# Fitting a nanobody to an ATP synthase delta subunit

A histidine on a helix marks this site on F0F1 ATP synthase subunit delta from Candidatus Borkfalkia. Beside the helix runs a strand bearing lysines and a tyrosine. All structures and binding changes here are predictions, not measurements.

Target: MNTHGEETARVILARKPDADIVEKITAFTHSRGCTKVKYVIDPKIIGGIIIYIGDVIYDGSVRSRLENIKHSL

Starting nanobody: QVQLQESGGGLVQPGGSLRLSCAASGSDFIILYSGWYRQVPGKERELVATIKASGTTNFADSARGRFTISRGNAKNTVYLQMNNLKPEDTAVYYCWSYFYSGEYEVTWGQGTQVTVSS

Predicted complex (target, then binder):
């Protein structure tokens, strides 16, 4: 049963990730049971990285965190 | 959708060699980076090696000088040549690829076990 986005994590970054960042996100999302990661490049976030895995949000950006709270029910 | 298949793991004596392969399959994708990381149960994951589409490589200190990473002619297969293997190289090895298929994605394989023991 898919209760926490078991297949896909969504990751929002301000810029394209380098290989080191990609590996770290891959290791983290793999440990959470994901089977793939999709990246969205959004220059408007205030630094950091936002990772969505199912209903859970891992947010290192203040602006993005506020937007996620407003859109999460 | 892109799938990755690792192969080439196994049991080897210290000082031996193994060649791991990571084959990507699917439709309409371009690989941007590929790499290998390894996991020993109970320890942090360790990046082993990366290769960019340009051919630029990078290695963890533990692998530098002993391992090489390369791409196949079709660029959809990545190889990790591991020489002078040591017991501390024992781990499950995972390949991953960062690719474009209409969007930017990463996927990884199921892993292949490497065991270095006499």
């Amino acid at each position: 049963m898919n209760t926490h986005g078991e297949e896909t994590a969504r990751v929002i970054l301000a810029r394209k990730p380098d290989a080191d960042i990609v590996e770290k996100i891959t290791a983290f999302t793999h440990s959470r049971g994901c089977t793939k990661v999709k990246y969205v490049i959004d220059p408007k976030i205030i630094g950091g990285i936002i990772i969505y895995i199912g209903d859970v949000i891992y947010d290192g950006s203040v602006r993005s965190r506020l937007e996620n709270i407003k859109h999460s029910l | 959708q892109v799938q990755l298949q690792e192969s080439g793991g196994g049991l080897v004596q210290p000082g031996g060699s193994l060649r791991l392969s990571c084959a990507a399959s699917g439709s309409d994708f371009i690989i941007l980076y590929s790499g290998w990381y390894r996991q020993v149960p109970g320890k942090e994951r360790e990046l082993v090696a990366t290769i960019k589409a340009s051919g630029t490589t990078n290695f963890a200190d533990s692998a530098r000088g002993r391992f090489t990473i390369s791409r196949g002619n079709a660029k959809n297969t990545v190889y990790l040549q591991m020489n002078n293997l040591k017991p501390e190289d024992t781990a499950v090895y995972y390949c991953w690829s960062y690719f474009y298929s209409g969007e930017y994605e990463v996927t990884w394989g199921q892993g292949t076990q490497v065991t270095v023991s006499s």

Numbering is sequential along each chain. Replacements are always in the binder, and each variant is compared with the parent sequence, the best design so far.

## 1. Y98F

Q: Is the binder predicted to attach better after Y98F?

A: Yes, and it becomes the parent sequence. In CDR3, Phe98 packs against the target's Pro17, Val22 and Tyr39 just as tyrosine did, suggesting that this greasy patch has no use for the hydroxyl. Elsewhere, binder Arg45 gains contact with target His30, while binder Tyr104 loses its hydrogen bond to target Lys16.

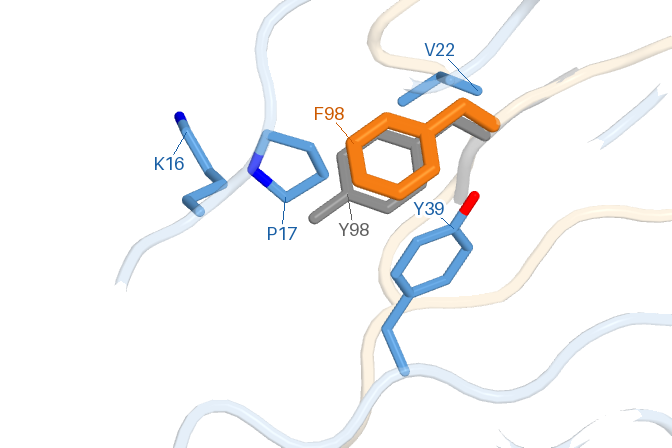
Y98F near Pro17, Val22 and Tyr39, with the old side chain gray, the new one orange and target residues blue. Throughout, dashed lines are the polar contacts of just the one model drawn; some don't hold up in repeat predictions, and the text doesn't count them.

## 2. Y33N and V106I

Q: How does this variant rank in predicted binding?

A: Far below the parent sequence. Tyr33 in CDR1 hydrogen-bonded to the backbone of target Pro17 and touched Asp18, Ala19 and Val22. Val106 in CDR3 paired backbones with target Val37 and packed against Thr26 and Tyr39. The variant has no reliable pose, and either replacement could be responsible.

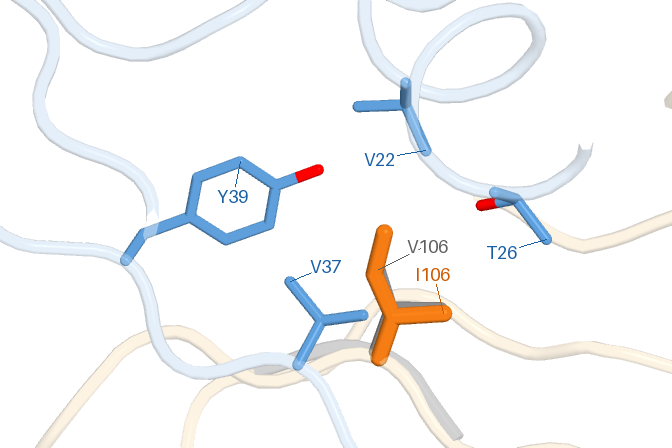
V106I near the target's Thr26, Val37 and Tyr39.

## 3. E105Y and V106L

Q: Do these replacements make the modelled association less stable?

A: Yes, much less. Glu105 lay against target Lys38, and Val106 sat between the target's helix and strand. Larger side chains might crowd this stretch of CDR3, but no dependable complex emerges to show it.

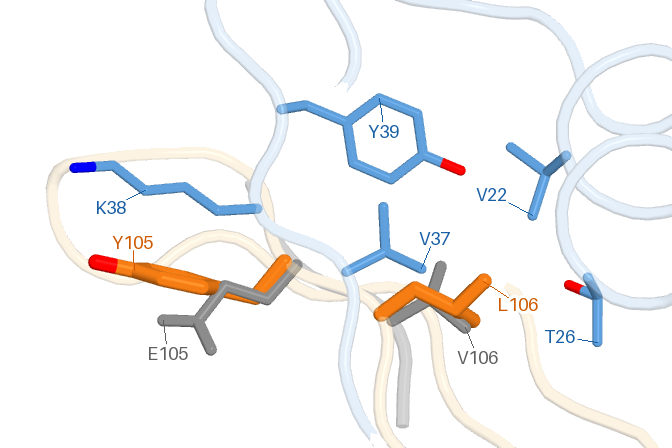
V106L and E105Y near the target's Thr26, Val37, Lys38 and Tyr39.

## 4. F98V and E105Y

Q: Is this pair a predicted upgrade for binding?

A: No, it is a large downgrade. Valine may be too short to cover the target's Pro17, Val22 and Tyr39 as Phe98 did. However, Glu105 changes too and the binder's placement is uncertain, so the cause stays open.

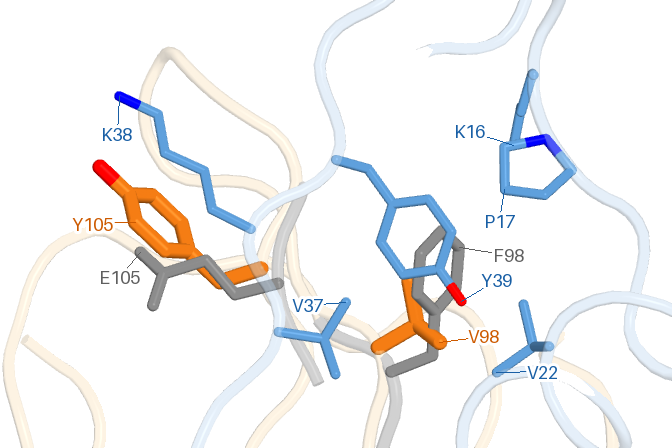
F98V and E105Y near the target's Pro17, Val22, Lys38 and Tyr39.

## 5. Y104S and E105Q

Q: What affinity change is expected?

A: A large decrease. Tyr104 in CDR3 paired backbones with target Tyr39 and also packed against Lys16 and Ile41. The variant removes that ring along with the charge beside target Lys38. With no trustworthy pose, the two effects cannot be separated.

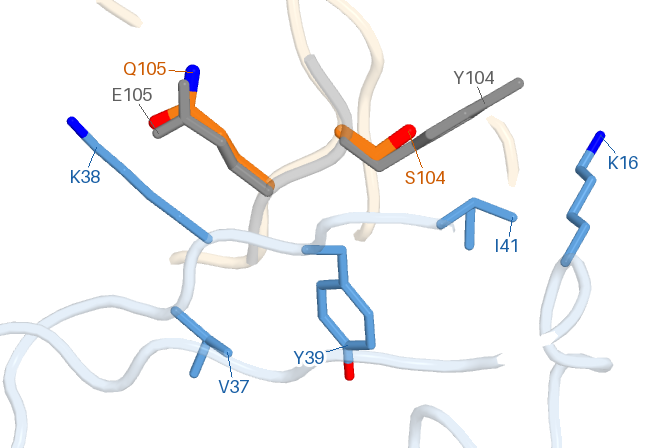
Y104S and E105Q near the target's Lys16, Lys38, Tyr39 and Ile41.

## 6. Y104D and E105D

Q: Is there a predicted binding penalty?

A: Yes, a heavy one. Acids might seem to suit the target's Lys16 and Lys38, yet no convincing complex forms. Aspartate is a poor strand former, so two in a row may disturb the backbone pairing.

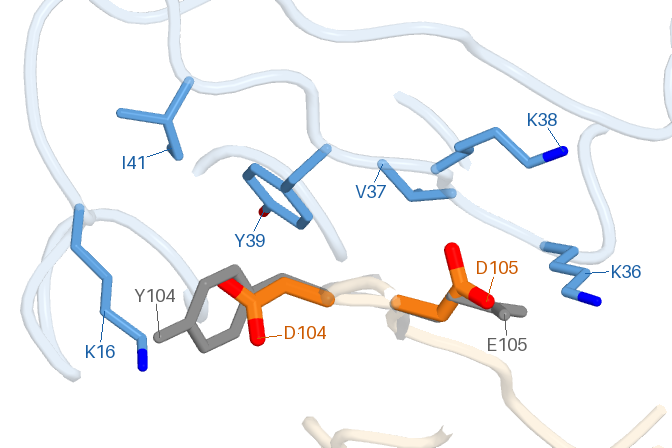
Y104D and E105D near the target's Lys16, Lys36, Lys38 and Tyr39.

## 7. W96G

Q: Does W96G help the modelled binder attach?

A: No, it attaches far less well. Trp96 in CDR3 covered Val22, Glu23 and Thr26 on the target's helix. Glycine removes that surface and loosens the backbone, which probably explains why no clear pose remains.

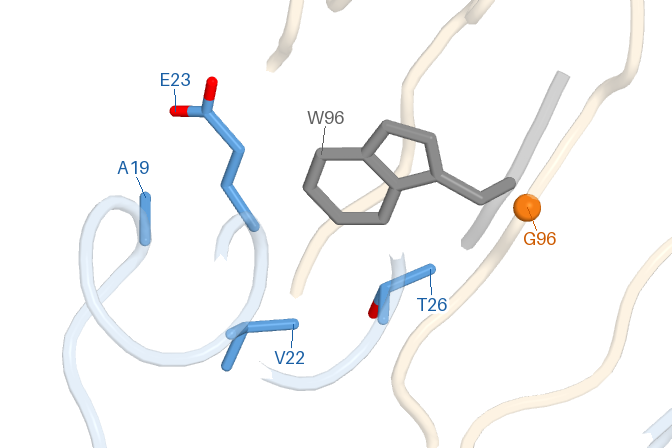
W96G near the target's Val22, Glu23 and Thr26.

## 8. Y33L and F99Y

Q: Where does predicted binding place this variant?

A: Above the parent sequence, so both replacements are kept. Leu33 gives up the target's Pro17 and Asp18 but retains Ala19 and Val22, nonpolar partners that suit leucine. Tyr99 in CDR3 grazes target Lys36, whereas Phe99 had no lasting contact. Binder Thr50 now meets target Glu23, and binder Trp108 leaves Lys36. Neither replacement can take sole credit.

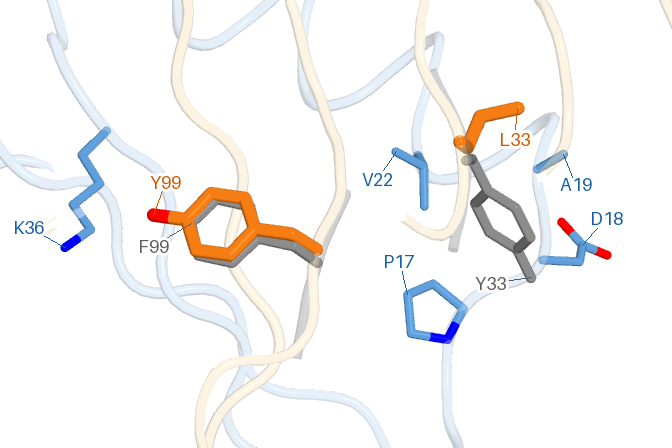
Y33L and F99Y near the target's Ala19, Val22 and Lys36.

## 9. E105D

Q: Does E105D destabilize the predicted association?

A: Yes. In this parent sequence, Glu105 forms a salt bridge with target Lys36. The shorter Asp105 still touches Lys36 and Lys38 but loses the bridge. That need not be the cause, since aspartate may also fit poorly in a strand-like segment.

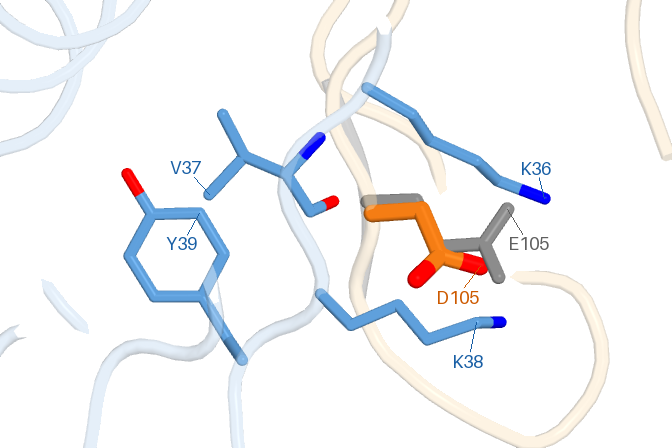
E105D near the target's Lys36 and Lys38.

## 10. L33I

Q: Is L33I an upgrade in computed binding?

A: No, a downgrade. Ile33 keeps target Ala19 but loses Val22, although binder Leu47 gains contact with target Glu23. Isoleucine branches closer to the backbone than leucine, which may limit its reach.

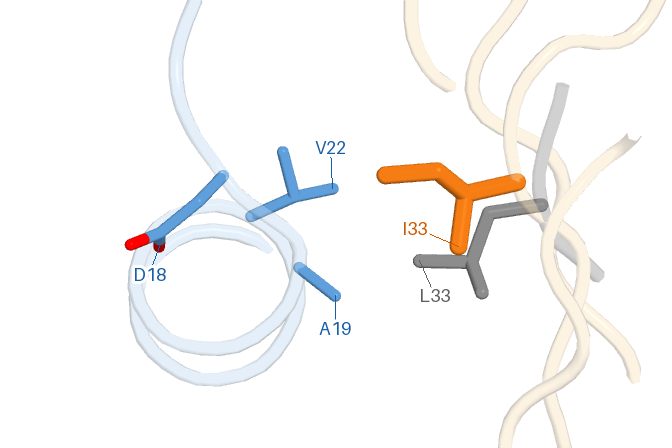
L33I near the target's Ala19 and Val22.

## 11. Y104R

Q: What is the expected affinity change?

A: None to speak of, so Tyr104 stays. Arginine loses side-chain packing on the target's Tyr39 and Ile41 and brings a like charge near Lys16. The backbone pairing with Tyr39 survives, and may matter more than the ring.

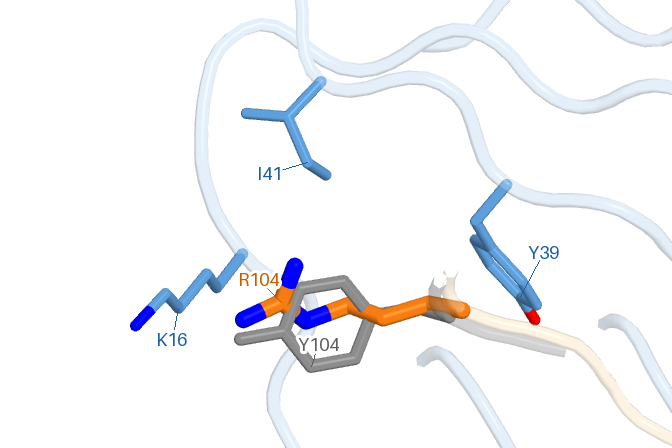
Y104R near the target's Lys16, Tyr39 and Ile41.

## 12. E105V

Q: Any predicted binding penalty from E105V?

A: None, and no bonus, so Glu105 stays. Val105 touches target Lys36 without a salt bridge, and binder Glu103 takes up packing on Lys38. The bridge thus looks dispensable, and valine's preference for strands may explain why it fares better than aspartate.

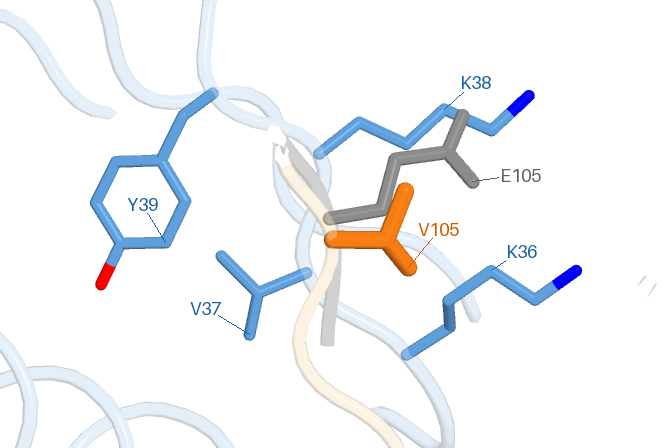
E105V near the target's Lys36 and Lys38.

## 13. L32E and E103M

Q: Is attachment predicted to improve with this pair?

A: Yes, and both enter the parent sequence. Leu32 in CDR1 had no persistent contact, whereas Glu32 forms a salt bridge with target Lys16. In CDR3, Glu103 only brushed target Lys38, while Met103 packs against it, plausibly along the lysine's hydrocarbon stem. Either or both could supply the gain.

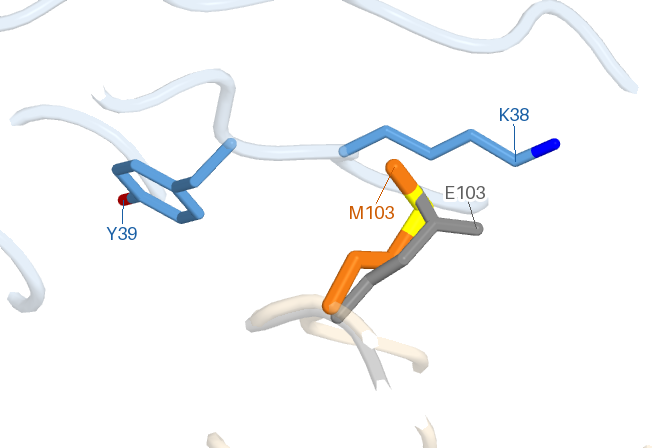
E103M near the target's Lys38 and Tyr39.

## 14. T50S

Q: How does T50S rank in modelled binding?

A: Level with the parent sequence, which is retained. In CDR2, Ser50 hydrogen-bonds to target Glu23 where threonine packed against it. Meanwhile binder Trp96 loses target Val22, and binder Thr107 loses its hydrogen bond to the backbone of target Thr35. These changes may cancel.

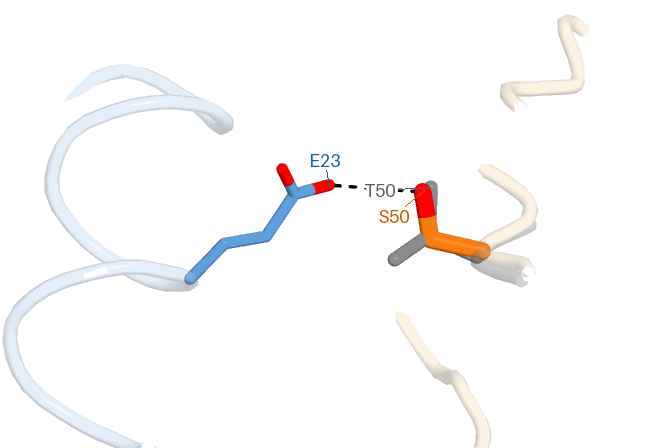
T50S near the target's Glu23.

## 15. Y104N

Q: Does Y104N make the computed association less stable?

A: No, stability is about the same, and Tyr104 remains. Asparagine drops the packing on the target's Lys16 and Tyr39 but keeps the backbone bond to Tyr39. As with arginine, the main chain appears to do the essential work.

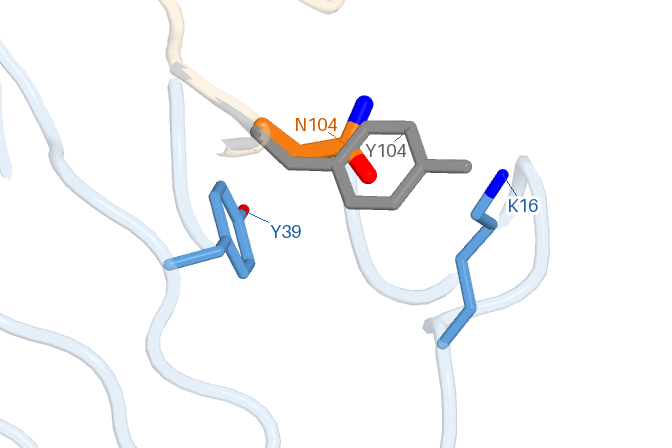
Y104N near the target's Lys16 and Tyr39.

## 16. Y99I and E105D

Q: Is this variant a predicted upgrade for binding?

A: No, a large downgrade. Ile99 loses tyrosine's light touch on target Lys36, and Asp105 contacts Lys36 instead of Lys38. Binder Met103 also leaves Lys38, and binder Thr107 loses its bond to target Thr35. E105D hurt alone in an earlier parent sequence, so it probably contributes.

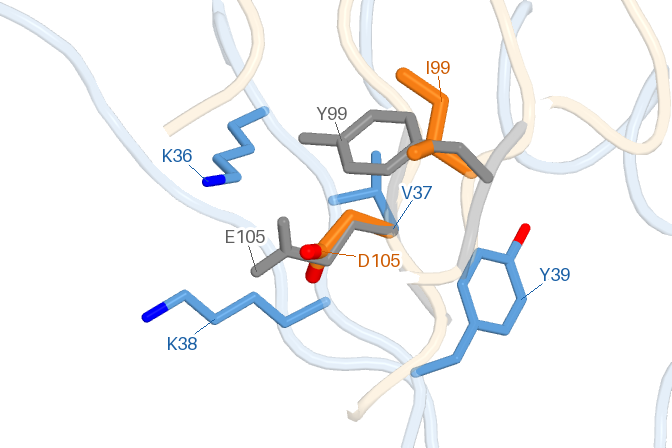
Y99I and E105D near the target's Lys36 and Lys38.

## What this target wants

The best design is variant 13, carrying L32E, Y33L, Y98F, F99Y and E103M. It is predicted to bind far better than the start, with moderate confidence in the interface.

Final nanobody: QVQLQESGGGLVQPGGSLRLSCAASGSDFIIELSGWYRQVPGKERELVATIKASGTTNFADSARGRFTISRGNAKNTVYLQMNNLKPEDTAVYYCWSFYYSGMYEVTWGQGTQVTVSS

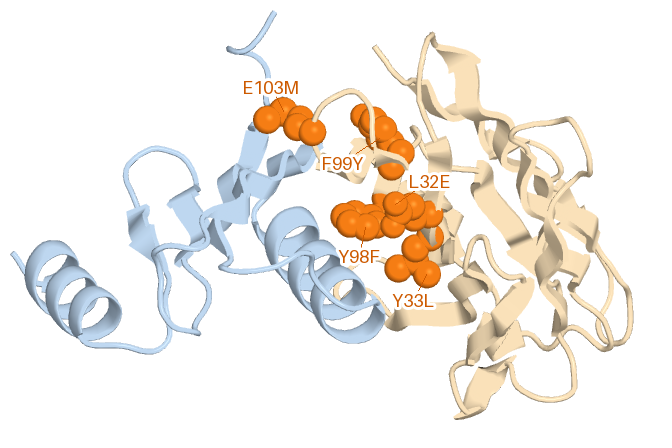
The final complex, with the target pale blue, the binder pale orange and side chains that differ from the start as orange spheres.

The predictions favor nonpolar cover around target Val22, supplied by the binder's bulky Trp96, hydroxyl-free Phe98 and Leu33. They also favor backbone pairing of binder positions 104 and 106 with target Tyr39 and Val37. Position 104 accepts tyrosine, arginine or asparagine, and 105 accepts glutamate or valine. Glu32 facing target Lys16 and Met103 against target Lys38 are favored as a pair. The binder's framework residues Tyr37, Arg45, Tyr94 and Trp108 line the target's helix from Glu23 to Ser31, but go untested.

The predictions argue against glycine at binder position 96, isoleucine at 33 and aspartate at 105. Keeping Val106 is prudent, although its larger substitutes fare badly only in combination with other replacements.